Designing a minibinder for an FMN-binding domain-containing protein

The target is an FMN-binding domain-containing protein from Clostridiaceae.

Target sequence: MTKKILSALMVGAMLTITACGGTQAGSQTKEVTVKGMHEGLKVKVTATKEKIEKVEIVENKETPDIAAKALKNVPEKIVKNNKTTVDGEAGATVTSDAIKKAVETALQEMGFDVSKFK

Starting binder sequence: DKELIKFLQKLVKIQSKIPMKMYKKSTKDVKDSKKNVKKNTKEAKKEPTKTTIIAVKNAIRNLMMDIIQHILIKLQILILQILHYILLLLN

Computed backbone of the complex, before any changes:
Amino acid sequence: MTKKILSALMVGAMLTITACGGTQAGSQTKEVTVKGMHEGLKVKVTATKEKIEKVEIVENKETPDIAAKALKNVPEKIVKNNKTTVDGEAGATVTSDAIKKAVETALQEMGFDVSKFK
Amino acid sequence: DKELIKFLQKLVKIQSKIPMKMYKKSTKDVKDSKKNVKKNTKEAKKEPTKTTIIAVKNAIRNLMMDIIQHILIKLQILILQILHYILLLLN
């Protein structure tokens, strides 16, 4: 009788520990559409409350030759520095600023404190 | 069986340290999330846009998740305290 009760308590304790450890992973993903040079710049952001994990340009209508470096480099700088206040690309400041704004909007929409990423 | 009881007592002591560390973190997380809900609510009152309204909704969701986590950790600590007491009585 006592051994069965003790075994049930140990199983219950192990299940509680497992459930507790599996809660609040924290990563969220949001897509935000902003106007760069043209309307329709769609940016997908993956982040936790402390870290920007990924910034993807899903769709854009930017001028390809002018915006190509910004569409590649600005997302990479944001993730590397864990900040939205990175330098944009020369000659593509409109596209660069739009990407930064999209990331800030996504972080705000996730309910995070955007000031921690500035 | 004496060795089994001693082994279980050792496991309970080790397991109680982990939930206490998690308890301290979850307390801070709830405090930070309450502050963030307040900040987002203030911003949404000042400028009610689609973004600020969504931000409040999700900040509240984040707070609710942190509170649930905090409650689960408190329950785990209580369960381990009860188990520790029972093992002391069996000794």

All structures and binding outcomes here are computed predictions, untested by experiment.

1. We begin with p.Ile54Val and p.Asn58Asp in the binder's second helix, and predicted binding is much weaker. In the starting design, Ile54 rests against target Glu109, while Asn58 hydrogen-bonds to that residue's backbone and touches target Met110. The variant cannot be placed reliably. Valine has less reach, and aspartate brings negative charge beside a glutamate, so either could be responsible. The starting design remains the current lead.

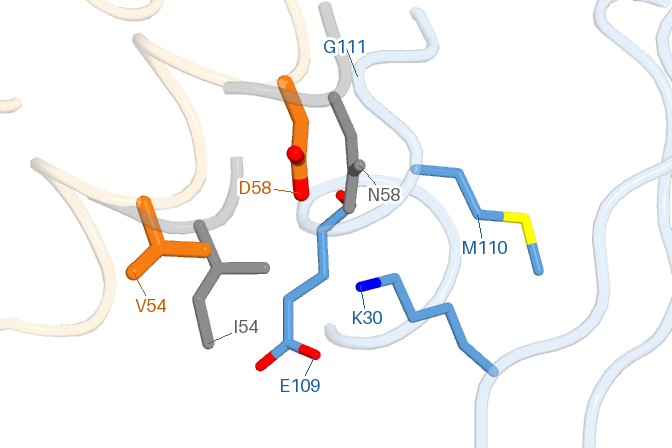
Replacements p.Ile54Val and p.Asn58Asp, with old side chains in gray, new ones in orange, and target Lys30, Glu109, Met110 and Gly111 in blue. In every panel, a dashed line is a polar contact in that particular model; the text follows the consensus of the predictions, so the two can differ.

2. With p.Gln76Ala, further along the second helix, predicted binding is essentially unchanged. Glutamine lies against target Thr16 and Ile17, whereas alanine reaches only Ile17. New contacts from binder Val12 and Gln15 to target Met10 and Met14 may compensate. We keep glutamine.

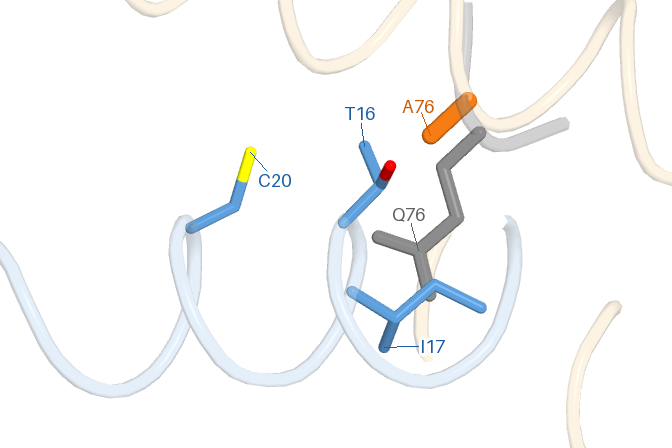
Replacement p.Gln76Ala beside target Thr16, Ile17 and Cys20.

3. Combining p.Asp29Lys in the first helix with p.Ala55Glu in the second is predicted to weaken binding greatly. In the current lead, Asp29 forms a salt bridge with target Lys49, and Ala55 sits against target Gln108. No dependable arrangement emerges for the variant, which is dropped. Lysine may repel Lys49, or glutamate may crowd a space suited to alanine.

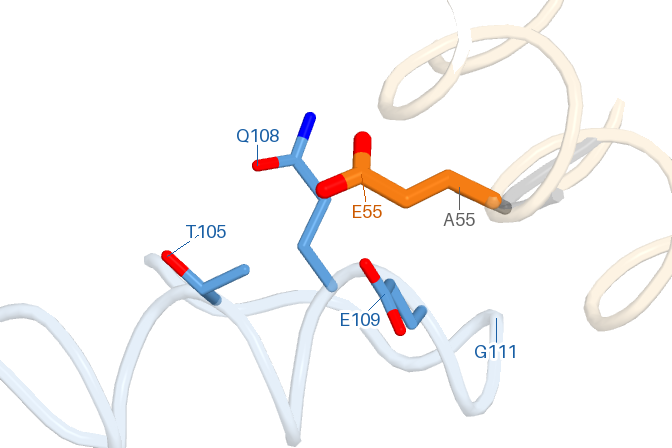
Replacement p.Ala55Glu, overlaid on the earlier design's pose, with target Thr105, Gln108, Glu109 and Gly111.

4. Next come p.Lys39Pro and p.Glu43Leu in the first helix, and predicted binding is reduced. Binder Lys39 makes a salt bridge to target Asp113 and a hydrogen bond to target Ser115. Proline makes neither and tends to disrupt helices. Position 43 only grazes target Gln108 with either side chain, so proline is the likelier cause, though it is not tested alone. Neither replacement is kept.

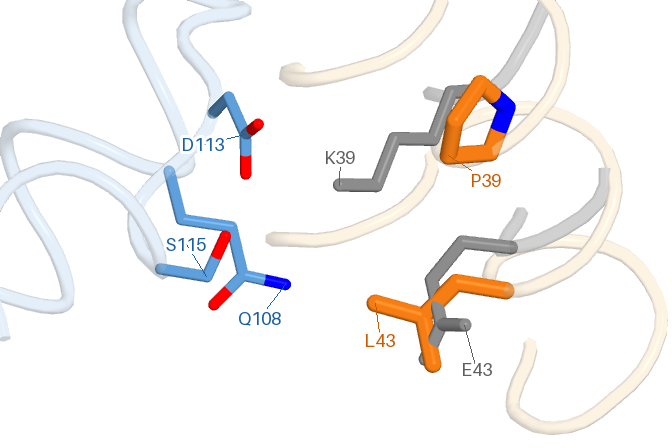
Replacements p.Lys39Pro and p.Glu43Leu with target Gln108, Asp113 and Ser115.

5. The single replacement p.Asp29Tyr leaves predicted binding about the same. The salt bridge with target Lys49 gives way to tyrosine packing against that lysine, and binder Lys25 no longer holds its like charge nearby. This salt bridge therefore seems replaceable, but the current lead stands.

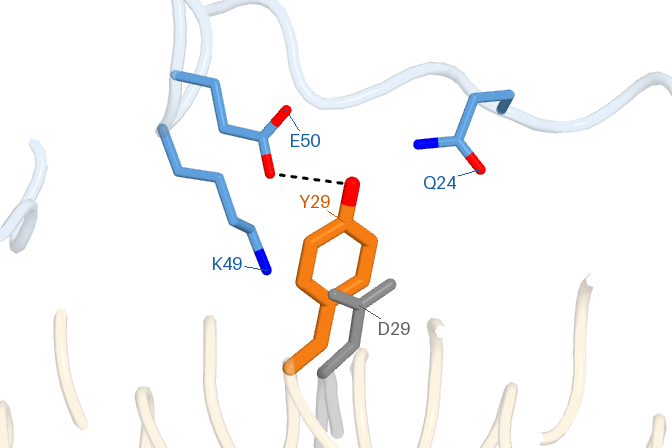
Replacement p.Asp29Tyr with target Gln24, Lys49 and Glu50.

6. In the first helix, p.Asn36Thr is predicted to strengthen binding. Asparagine hydrogen-bonds to the backbone of target Gly111 and touches target Asp113. Threonine gives up that bond but lies against both Phe112 and Asp113 in the same loop, and binder Lys39 now also leans on Asp113. A closer fit along the loop plausibly outweighs the lost bond. This variant becomes the current lead.

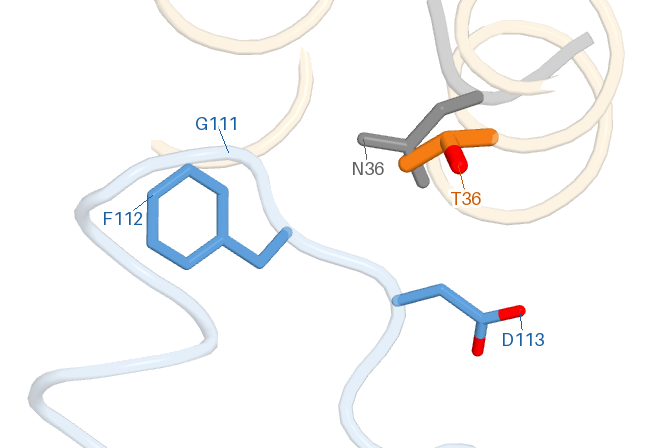
Replacement p.Asn36Thr beside target Gly111, Phe112 and Asp113.

7. Adding p.Thr51Gln and p.Ala55Glu in the second helix makes predicted binding far weaker. Binder Thr51 nestles against target Gln108 and Glu109 and hydrogen-bonds to the latter, while Ala55 also meets Gln108. The variant has no trustworthy placement and is discarded. Both variants containing Glu55 fare badly, suggesting that a long acidic side chain fits poorly here, although neither isolates it.

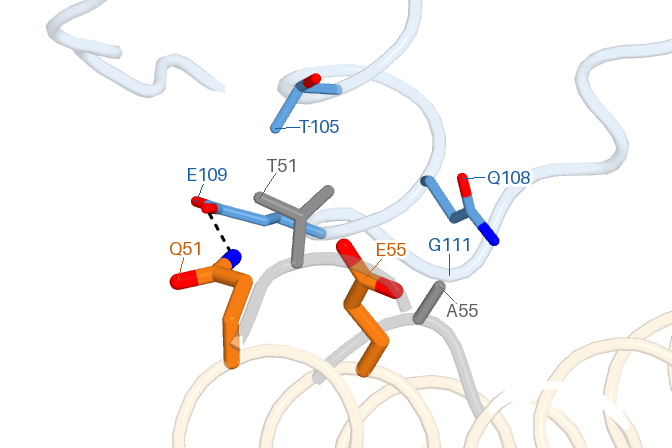
Replacements p.Thr51Gln and p.Ala55Glu with target Thr105, Gln108, Glu109 and Gly111.

8. For p.Asp29Trp with p.Thr51Asn, predicted binding is sharply reduced. The original residues engage target Lys49 and the target Gln108–Glu109 pair respectively, but the new complex is too uncertain to read. Since position 29 tolerates tyrosine, suspicion falls on losing threonine's compact combination of hydroxyl and methyl groups. The bulkier tryptophan could also contribute, and we keep neither.

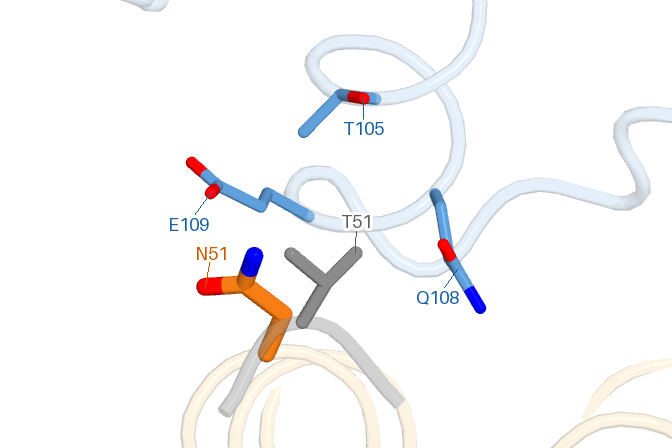
Replacement p.Thr51Asn with target Thr105, Gln108 and Glu109.

9. With p.Gln69Ile in the second helix, predicted binding holds roughly steady. Glutamine hydrogen-bonds to the backbone of target Cys20; isoleucine's side chain cannot, and merely brushes target Gln24. That bond appears dispensable, and the current lead stays.

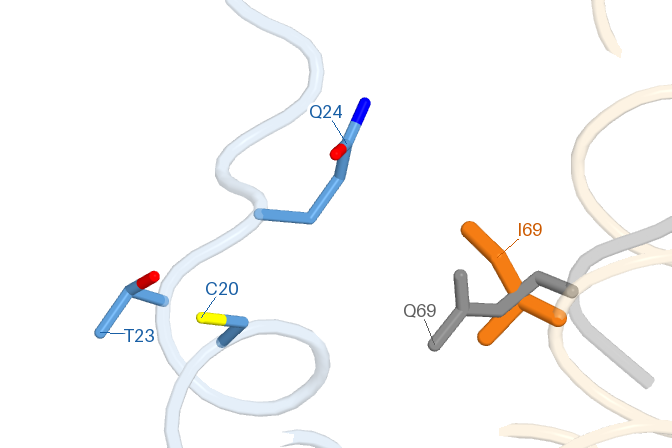
Replacement p.Gln69Ile near target Cys20, Thr23 and Gln24.

10. Pairing p.Thr36Gln with p.Leu80Ile leaves predicted binding about level. Like threonine, Gln36 lies against target Phe112 and Asp113, supporting the idea that this packing is what counts. Position 80, in the second helix, only skims the target either way. Binder Lys39 loses its packing against target Asp113 and its hydrogen bond to target Ser115, but retains its salt bridge. We stay with Thr36 and Leu80.

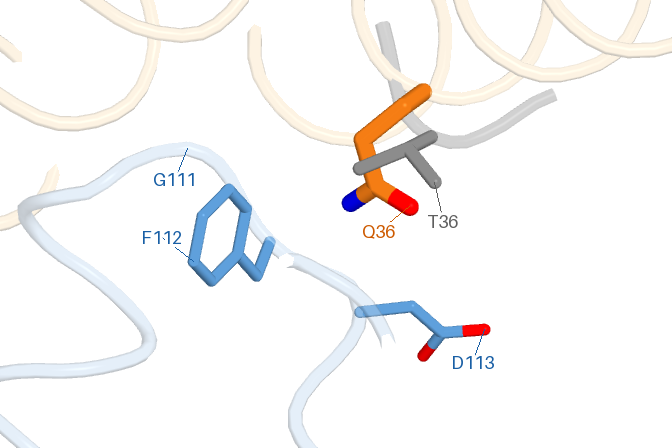
Replacement p.Thr36Gln beside target Gly111, Phe112 and Asp113.

11. Late in the second helix, p.Leu83Met makes no clear difference to predicted binding. In the current lead, leucine just reaches target Leu6, whereas the flexible methionine settles against target Met10 and Met14. The binder also shifts, and its Val12 loses contact with Met10, so one hydrophobic contact may simply offset another. Leucine stays.

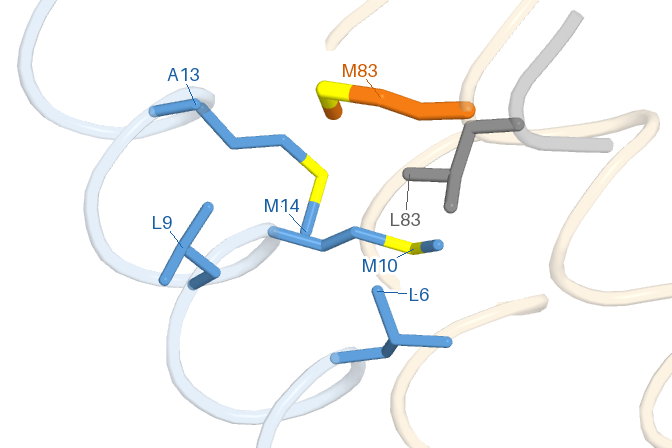
Replacement p.Leu83Met with target Leu6, Leu9, Met10, Ala13 and Met14.

12. Near the binder's C terminus, p.Leu89His leaves predicted binding effectively unchanged. Neither side chain makes a lasting contact with the target, which probably explains why a more polar residue is tolerated. It is not carried forward.

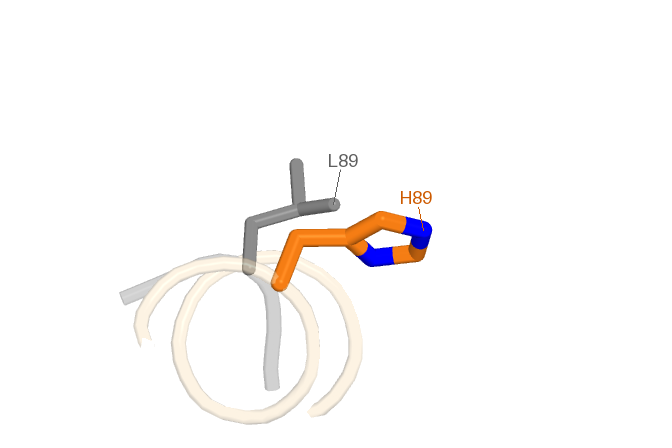
Replacement p.Leu89His, with the old binder overlaid on the new pose and no target residue near enough to draw.

13. Together, p.Asp1Glu at the N terminus and p.Lys39Thr are predicted to weaken binding. Binder Asp1 and Lys39 form salt bridges with target Lys3 and Asp113 respectively, and their replacements make only glancing contact. The hydrogen bond to target Ser115 goes too. Both variants lacking Lys39 lose ground, suggesting that its positive charge matters, though each carries a second replacement. The current lead stands.

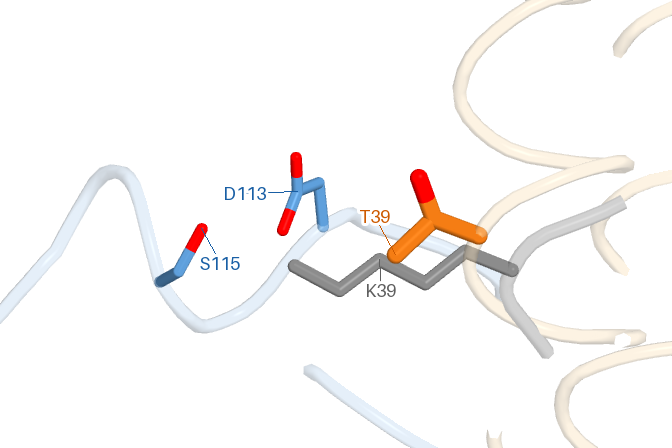
Replacement p.Lys39Thr with target Asp113 and Ser115.

14. After p.Leu72Phe in the second helix, predicted binding is much the same. Both side chains rest against target Cys20, and the aromatic ring finds no additional partner. Either hydrophobic residue seems adequate, and we retain leucine.

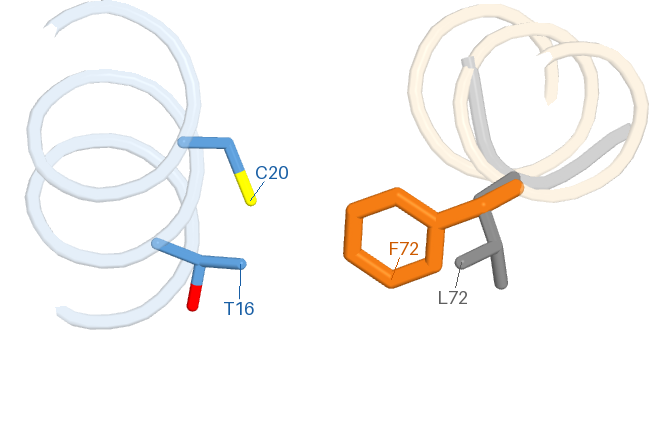
Replacement p.Leu72Phe beside target Thr16 and Cys20.

15. With p.Leu8Phe and p.Asn40Arg in the first helix, predicted binding is much weaker. Both original residues touch the target only lightly. Phe8 now presses against target Leu6 and Met10, Arg40 hydrogen-bonds to the backbone of target Phe112, and salt bridges appear elsewhere. However, binder Thr36 loses its packing against target Phe112 and Asp113, as does Lys39 against Asp113. The long arginine may disturb the fit along this loop, but we cannot separate its effect from phenylalanine's. Both are dropped.

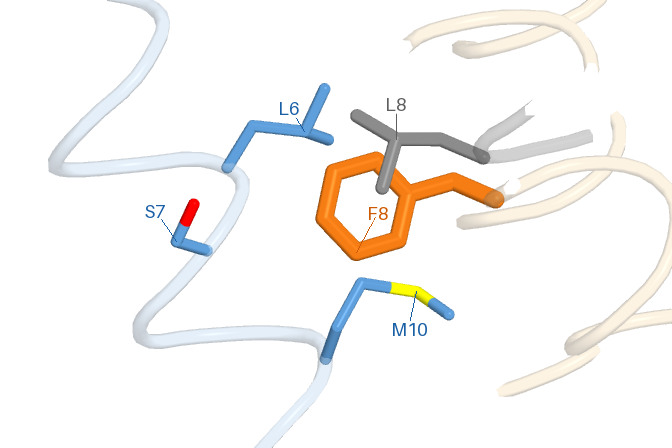
Replacement p.Leu8Phe with target Leu6, Ser7 and Met10.

16. With p.Pro19Asn and p.Glu43Ile in the first helix, predicted binding is stronger. The direct contacts do not explain this: Asn19 touches target Ile17 less than proline does, and position 43 still only grazes target Gln108. Binder Asn40 does gain a hydrogen bond to the backbone of target Phe112. Removing proline may steady the helix, and removing glutamate may ease repulsion from the target's acidic residues, but neither replacement can be credited alone. This variant becomes the current lead.

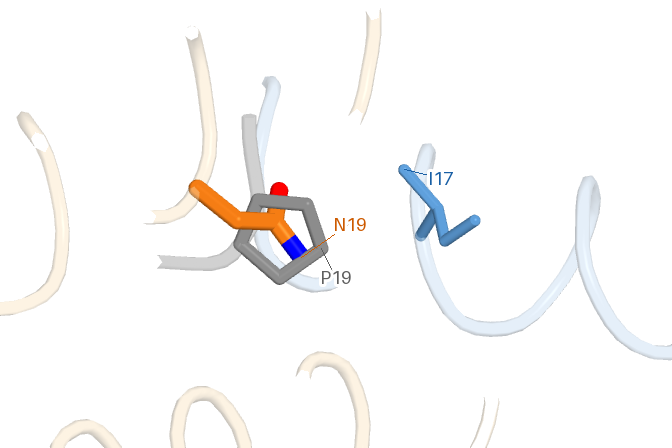
Replacement p.Pro19Asn beside target Ile17.

17. Introducing p.Met22Arg and p.Ile73Val, one in each helix, leaves predicted binding about unchanged. Position 22 trades a faint contact with target Gly21 for one with target Cys20, and position 73 has no consistent partner either way. Binder Asn40 loses its hydrogen bond to target Phe112 at no evident cost, which argues against that bond being decisive. Neither replacement is adopted.

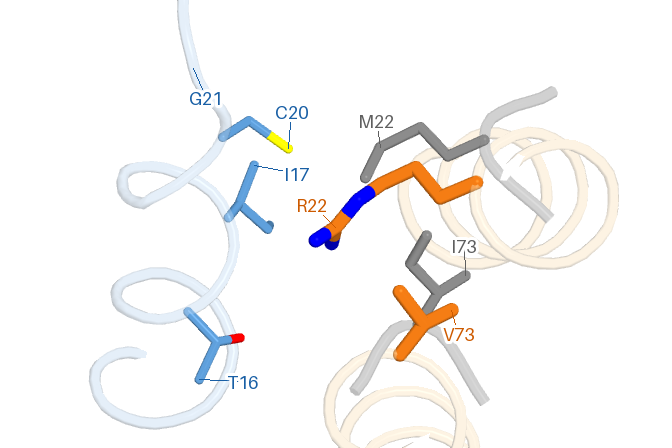
Replacements p.Met22Arg and p.Ile73Val with target Thr16, Ile17, Cys20 and Gly21.

18. In the second helix, p.Ile54His is predicted to weaken binding greatly. Isoleucine sits against target Glu109, which histidine scarcely reaches, and a salt bridge gained between binder Asp1 and target Lys3 does not make up the difference. A flat, polar ring probably cannot reproduce the fit of the branched hydrocarbon. Isoleucine stays.

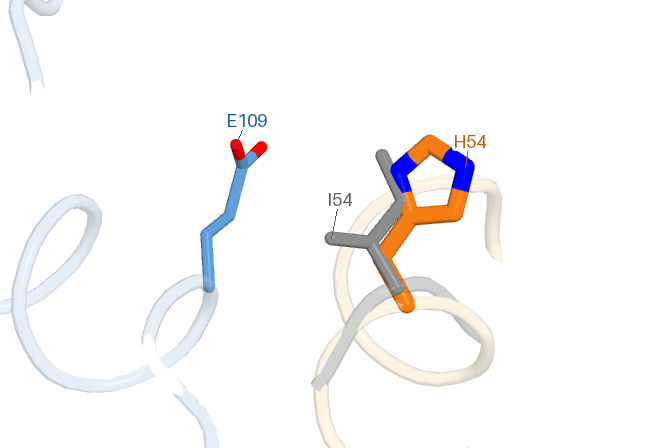
Replacement p.Ile54His beside target Glu109.

The best design overall is variant 16, carrying p.Pro19Asn, p.Asn36Thr and p.Glu43Ile. Its predicted binding is far stronger than the starting design's, and its interface is modelled with confidence.

Final binder sequence: DKELIKFLQKLVKIQSKINMKMYKKSTKDVKDSKKTVKKNTKIAKKEPTKTTIIAVKNAIRNLMMDIIQHILIKLQILILQILHYILLLLN

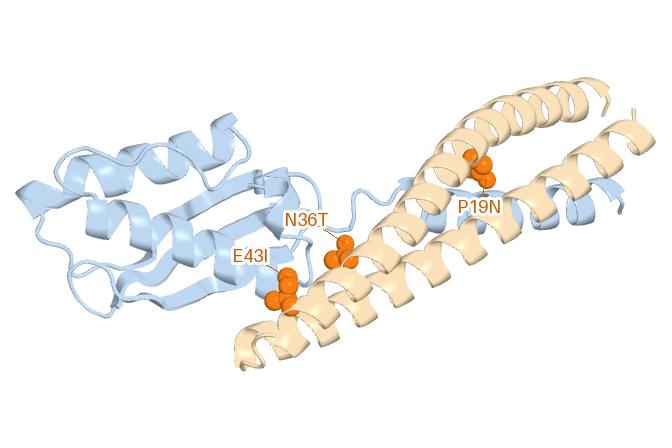
The whole final complex, with the target in pale blue, the binder in pale orange and side chains that differ from the start as orange spheres.

So what does this target want? The predictions favor a close fit around target residues Gln108 to Asp113, where a helix runs into a loop. On the binder's first helix, that means threonine or glutamine at position 36, lying against target Phe112 and Asp113, and lysine at 39 to pair with Asp113. Asn19 and Ile43 are favored together, for uncertain reasons. On the second helix, the predictions favor a compact hydrogen-bonding Thr51, a hydrophobic Ile54, a small Ala55 and a neutral Asn58 facing target Gln108 and Glu109. Of these four, only position 54 is tested alone.

The binder's contacts with the target helix from Met10 to Cys20 are more forgiving, with replacements at binder positions 69, 72, 76 and 83 changing predicted binding little. The predictions argue against histidine at 54 and, on the evidence of paired replacements, against acidic residues at 55 or 58, amides at 51, removing Lys39, and gaining contacts elsewhere at the expense of packing along the target loop.